Edits to a minibinder against an NTF2-like protein

The target was an NTF2-like protein from Aureobasidium.

Target sequence: MTTSPSTHSFQDDQDFRRISWSWAKAYDTKDWALLRSICAPTVQWLYNSLNAQFVDKQMTIDEYVEEMSAMTGLGDPRLSTQHLLGAVVFEEVVFNGQCYIVGDWQAQASHRRILANGEVRVWDGFSYVRHYYARDVNHKWQLAGVQPHTVLISDGHPGLVLGKFD

Starting binder sequence: GRELRRRLDRLARWLRDNPDADDDEKVDRMFDLLDDALDNPSLSDAEIRDAVFELQQAVGDPDVFWRVIQRAAVNSKNSLPVRRFYPF

Computed backbone of the complex, before any changes:
């Protein structure tokens, strides 16, 4: 029935940690090849948990990379970020009839945008993010979903650092 | 398409020409345009996102702009074009 594990091992947990570390590094260093290398062919974009007015979406890896690499956001080298991941709990989740392992990570995303006039704009978000892991046909774990949730603190707001500037 | 472009150009010009206009009026005008665009099934997500970014540049004030984006997120089905402002 399911090709996803109903349980996971300590070694699997190490794979999840490497995947999520790579996700954060890919974002922060703008390494979109690295991001592609860790993702399933489709990625669940589960932002309804962040804001009830957002509709969850299934994206192809091409769509996901296009969204994340936009020059209005992470693709712009004038936007510097660090997506710091902290402690995590791993659990089994069934979503749309498919079994995943989910890592529920503490997350802090720091953002600094340098404007043409030298002004530095700041947005730091403090939240949790769930990363969904699933095995491919070769039993390799891949990132298959991203679900930010539980925004605790927002110093500034996204409109300070994201979009089109100067 | 063309109707959105005309409305956008008129609003962007008004924003540039009226930097001292009341913030609530700026928000209302920007939101009305965006809300109409979000309800128009003939417009692509890319067209709506481009309009959002042009309004961002035209209004200048990031807090006024952010008020518009938060208000536009009221309808979850129509909020997808603004999701780039939540990249976590």
């Amino acid at each position: 029935m399911t090709t996803s594990p109903s349980t996971h091992s300590f070694q699997d947990d190490q794979d999840f940690r490497r995947i999520s570390w790579s996700w954060a590094k890919a974002y922060d260093t703008k390494d979109w090849a690295l991001l592609r290398s860790i993702c399933a062919p489709t990625v669940q974009w589960l932002y309804n948990s962040l804001n009830a007015q957002f509709v969850d979406k299934q994206m192809t890896i091409d769509e996901y990379v296009e969204e994340m690499s936009a020059m209005t956001g992470l693709g712009d080298p004038r936007l510097s970020t660090q997506h710091l991941l902290g402690a995590v709990v791993f659990e089994e989740v069934v979503f749309n009839g498919q079994c995943y392992i989910v890592g529920d990570w503490q997350a802090q995303a720091s953002h600094r945008r340098i404007l043409a006039n030298g002004e530095v704009r700041v947005w730091d978000g403090f939240s949790y993010v769930r990363h969904y892991y699933a095995r491919d046909v070769n039993h390799k774990w891949q990132l298959a979903g991203v679900q930010p949730h539980t925004v605790l603190i927002s110093d500034g707001h996204p409109g300070l650092v994201l979009g089109k500037f100067d | 398409g063309r109707e959105l472009r005309r409305r956008l150009d008129r609003l962007a010009r008004w924003l540039r020409d009226n930097p001292d206009a009341d913030d609530d009026e700026k928000v209302d005008r920007m939101f009305d345009l965006l809300d109409d665009a979000l309800d128009n099934p003939s417009l692509s997500d890319a067209e709506i996102r481009d309009a959002v970014f042009e309004l961002q540049q035209a209004v200048g004030d990031p807090d006024v702009f952010w008020r518009v984006i938060q208000r536009a997120a009221v309808n979850s089905k129509n909020s997808l074009p603004v999701r780039r402002f939540y990249p976590f």

All structures and binding outcomes here were computed, and none was measured.

The first candidate made two edits to the binder, D63N+Y86R. D63, in helix 4, hydrogen-bonded to target H157, and Y86, in the tail loop, lay against target F54. Predicted affinity decreased sharply relative to the starting design, which remained the reference. The candidate could not be placed reliably on the target. Losing the charge beside the histidine or the aromatic ring beside F54 could each have been responsible.

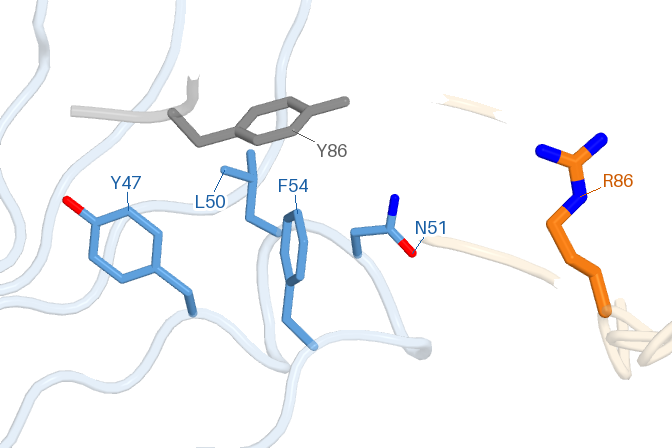
Y86R overlaid on the earlier pose near target Y47, L50 and F54, with the old side chain gray, the new one orange and target residues blue. Here and below, any dashes link polar atoms that lie close in one sampled model; only those that persist from model to model count as bonds in the text.

Next came V74A+S79K. Binder V74, in helix 4, grazed target Q53, while S79, in helix 5, hydrogen-bonded to the Q53 backbone and touched target F54. The pair was predicted to weaken binding and was dropped. No dependable pose emerged. Lysine may have been a poor substitute for a small hydrogen-bonding residue, though its effect was not separated from that of V74A.

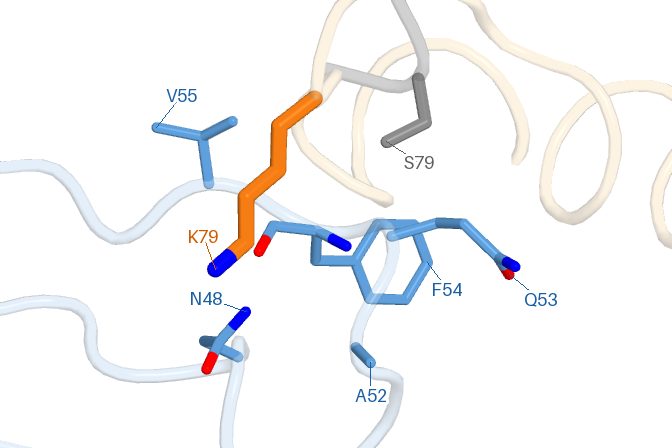
S79K overlaid on the earlier pose, beside target Q53, F54 and V55.

V52I changed a helix 3 residue with no persistent target contact. Predicted affinity increased greatly, and this became the reference. I52 also stayed clear of the target, but binder R84 gained contact with target A70 and a hydrogen bond to T72, and binder F88 settled against target Y47. The extra methyl group may have adjusted the binder's own packing so that its interface residues sat better.

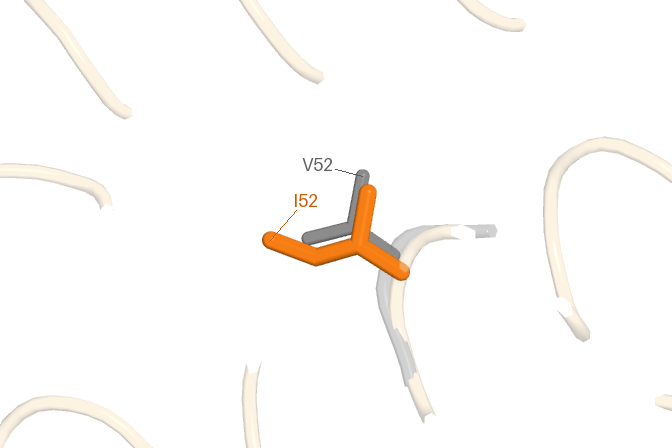
V52I, with no target residue near enough to draw.

K26L altered a helix 2 residue that likewise lacked a stable target contact. It was predicted to weaken binding severely and was discarded. The pose became uncertain, which interface contacts did not explain; the lysine may have mattered to the binder's own fold.

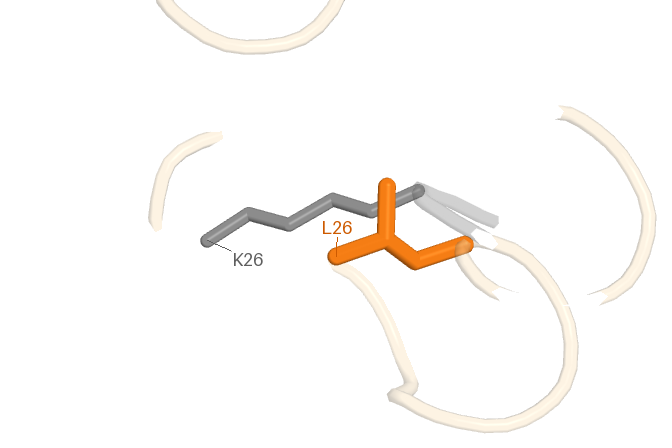
K26L, with no target residue within drawing range.

S79D+R83I edited helix 5. In the reference, S79 only brushed target Q53 and V55, and R83 rested on target W45. Predicted affinity decreased, so neither edit was kept. D79 touched V55 and formed a salt bridge with target K57, while I83 made only glancing contact with W45 and Y47. The new charge pair may not have repaid the loss of a long side chain lying across the tryptophan.

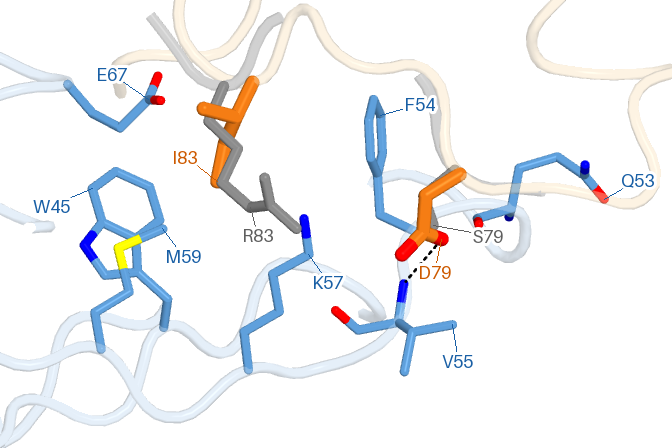
S79D+R83I among target W45, V55, K57 and E67.

P87I+F88M changed the binder's tail. P87 sat against target W123 and L162; F88 contacted target Y47, L50 and P148 and hydrogen-bonded to Y47 through its backbone. Predicted affinity was essentially unchanged, and the reference stood. I87 touched target L74 and L162, M88 retained only P148, and binder F85 lost target G163. This greasy region seemed to accept other nonpolar side chains, although the edits could have offset each other.

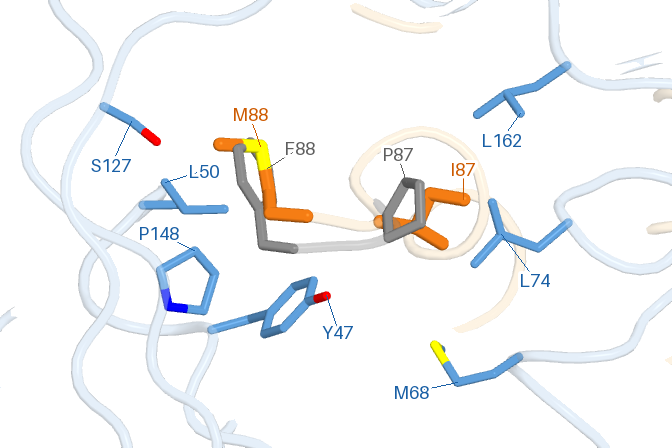
P87I+F88M near target Y47, L50, L74, P148 and L162.

Q56M+Q57M replaced two glutamines in helix 3. Q56 hydrogen-bonded to the backbone of target L162 and K164 and touched G163, while Q57 leaned on K164. A large decrease in predicted affinity followed, and the pair was set aside. The model found no convincing placement. Methionine resembles glutamine in length but lacks its amide, so it probably left those backbone groups without a partner.

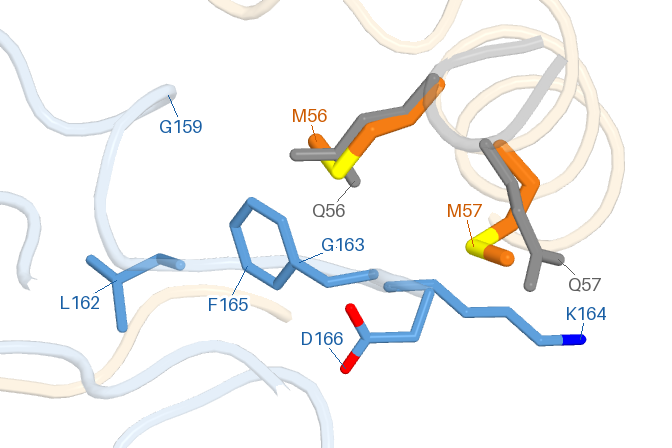
Q56M+Q57M overlaid on the earlier pose, beside target L162, G163, K164 and F165.

V68A+P81I changed residues in helices 4 and 5, neither in lasting contact with the target. The pair was predicted to strengthen binding and was carried forward. Both positions remained off the interface, but binder V74 gained contact with target Q53 and binder V82 with target Y47 and F54, while binder F85 lost target G163. Removing a proline, which lacks the backbone NH used in helical hydrogen bonds, may have steadied helix 5, or the smaller alanine may have let the helices shift.

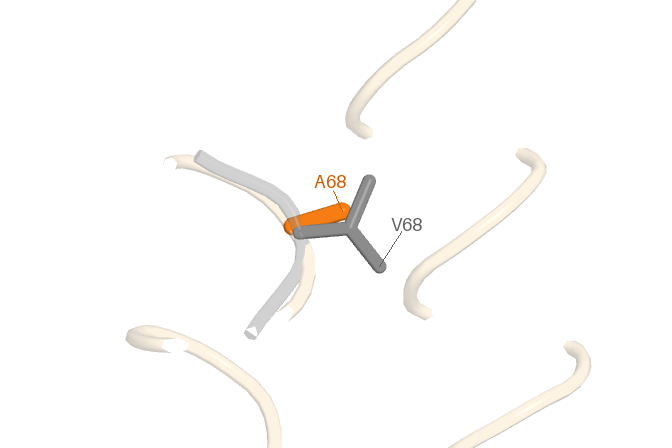
V68A, with no target residue close enough to show.

A72V enlarged a helix 4 residue that had no regular target contact. Predicted affinity decreased steeply, and alanine was retained. V72 stayed off the target too, yet binder Q56, V74 and R83 lost their contacts with target F165, Q53 and K57, respectively. Branched valine suits helices less well than alanine and may have crowded its neighbours, displacing several interface residues at once.

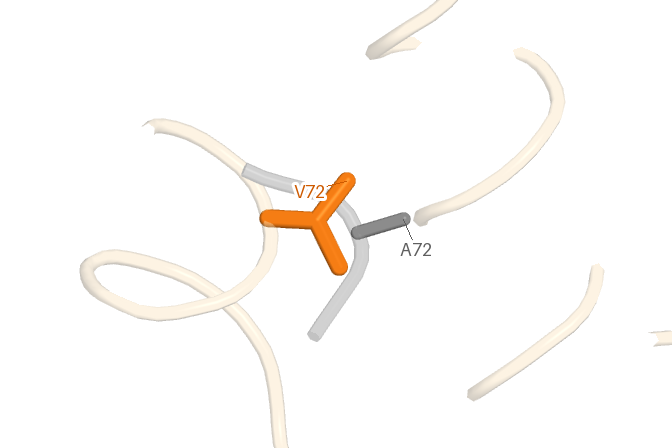
A72V, with no target residue in range.

In N40D+R84I, the loop residue N40 had no sustained target contact, whereas R84, in helix 5, formed a salt bridge with target E67, touched A70 and hydrogen-bonded to T72. Predicted affinity increased, making this the new reference. D40 stayed away from the target, I84 only skimmed target L162, and binder Q56 lost target F165. However, binder R49, in helix 3, now paired with E67. That replacement salt bridge may have made R84 dispensable, but neither edit could be credited alone.

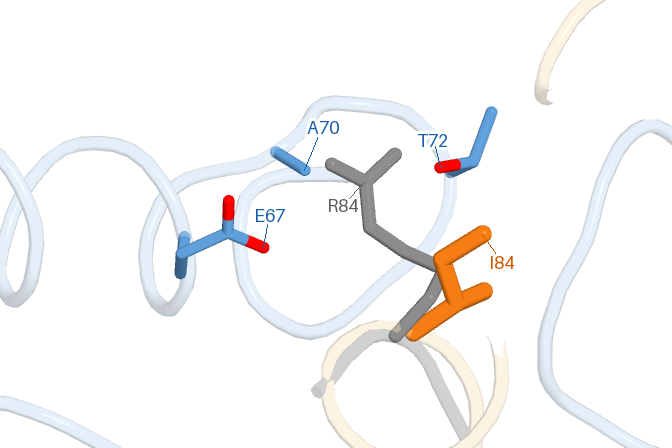
R84I with target E67, A70 and T72.

Q56M was then tried alone, on the glutamine that touched target G163 and hydrogen-bonded to the L162 and K164 backbone. It was predicted to weaken binding greatly and was not kept. M56 lay against target G163 and F165, and binder P87 gained target M68, but both hydrogen bonds were gone. Nonpolar contact apparently could not replace them, so Q56M might have sufficed to explain the earlier double-methionine result.

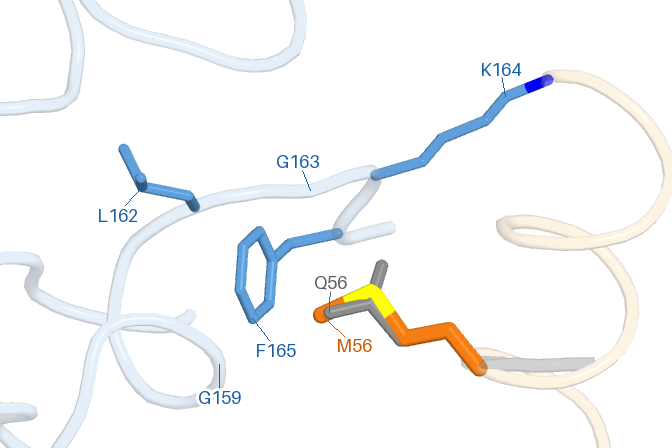
Q56M alongside target L162, G163, K164 and F165.

W66L+V82K changed two hydrophobic residues. W66, in helix 4, covered target H157, P158 and G159, and V82, in helix 5, nestled among target W45, Y47 and F54. Predicted affinity decreased heavily, leaving the reference in place. No trustworthy pose was obtained. Leucine offered less flat surface than tryptophan, and lysine brought a charge to an aromatic cluster; either could have been costly.

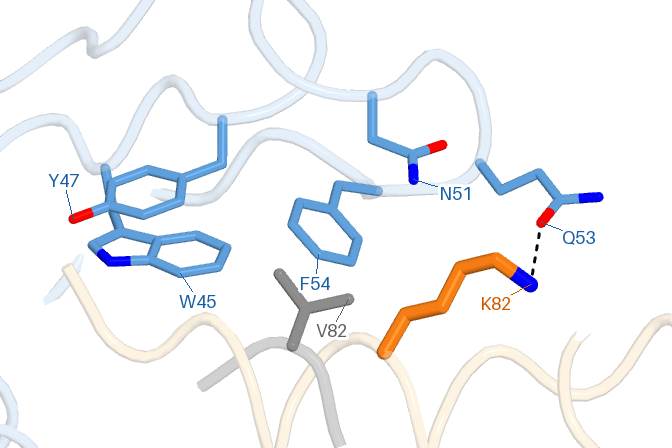
V82K near target W45, Y47 and F54.

D63P returned to the aspartate that hydrogen-bonded to target H157. This edit was predicted to weaken binding by a wide margin and was dropped. P63 hardly reached H157, and binder P62 lost target R121. Elsewhere, binder Q56 regained target F165 and the binder P87 backbone bonded to target Y27, while binder R83 approached the like-charged target K57. Together with the earlier D63N pair, this suggested that H157 favored a carboxylate partner, though proline may also have distorted the helix.

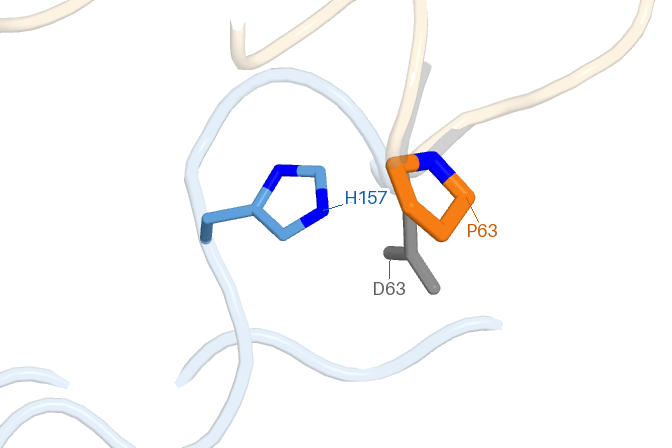
D63P next to target H157.

W66S+P87K replaced the tryptophan over target H157, P158 and G159 and the proline against target L74, W123 and L162. There was a large decrease in predicted affinity, and neither edit was adopted. The binder's position was left uncertain. Serine would have stripped away the broad ring, and lysine would have put a charge in a nonpolar site that had tolerated isoleucine. Their separate costs were unknown.

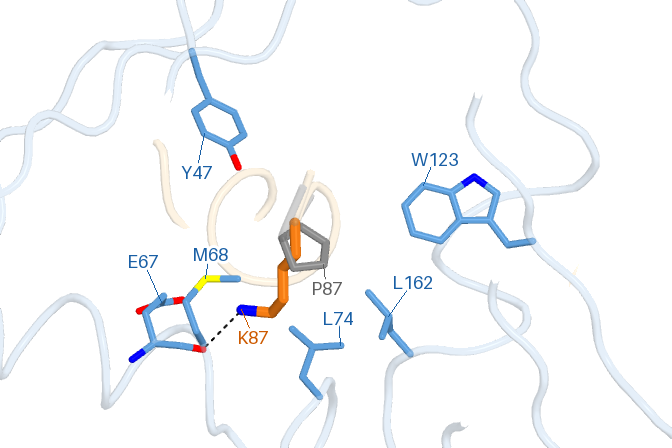
P87K among target M68, L74, W123 and L162.

F53N+F88Y edited two phenylalanines. F53, in helix 3, contacted target T72, G163 and K164; F88 contacted target L50, W123 and P148, with a backbone hydrogen bond to Y47. Predicted affinity decreased, and the reference was retained. N53 held only K164. Y88 preserved the old contacts, lay against Y47 and added a backbone hydrogen bond to target Y27, while binder Y86 lost target L50. Loss of the F53 ring seemed the likelier cause, though it was not tested alone.

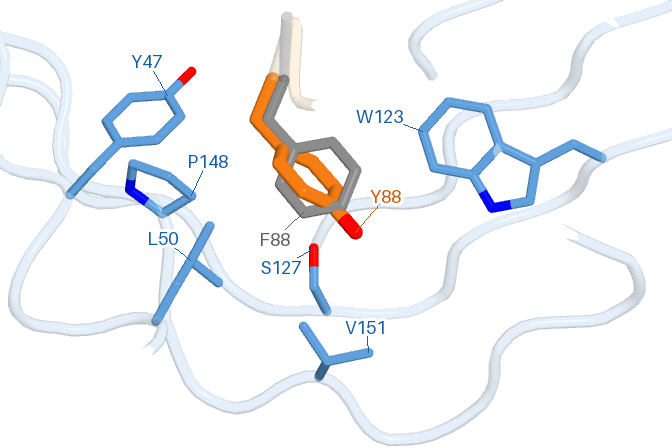
F88Y surrounded by target Y47, L50, W123 and P148.

The best design overall carried N40D+V52I+V68A+P81I+R84I. Its interface was modelled with confidence, and its predicted affinity was far higher than that of the starting design.

Final binder sequence: GRELRRRLDRLARWLRDNPDADDDEKVDRMFDLLDDALDDPSLSDAEIRDAIFELQQAVGDPDVFWRAIQRAAVNSKNSLIVRIFYPF

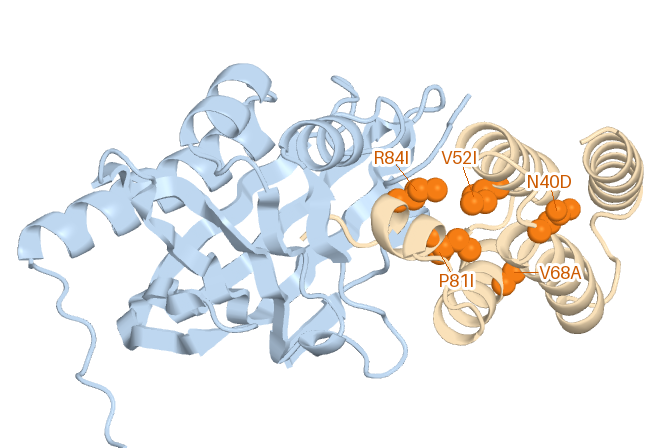
The final complex, with the target pale blue, the binder pale orange and side chains that differ from the start as orange spheres.

For this target, the predictions favored two polar anchors, each supported by a single edit: an amide at binder 56 for the backbone of target L162 and K164, and aspartate at binder 63 for target H157. Paired edits, less conclusively, favored aromatic rings at binder 53, against target T72, G163 and K164, and at binder 66, over target H157 to G159. They also favored nonpolar or aromatic residues at binder 82 and 86 to 88, facing target W45, Y47, L50, F54, W123 and L162. Binder R83 supplied a long side chain across target W45, and both it and binder R49 offered positive charge to target E67.

The predictions argued against putting charges into those hydrophobic sites, trading backbone hydrogen bonds for greasy contact, and replacing binder K26 with leucine or A72 with valine. Four of the five retained edits lay off the interface, and isoleucine at binder 52 gave the largest predicted gain, so the residues that support the contacting helices deserved as much attention as the contacts themselves.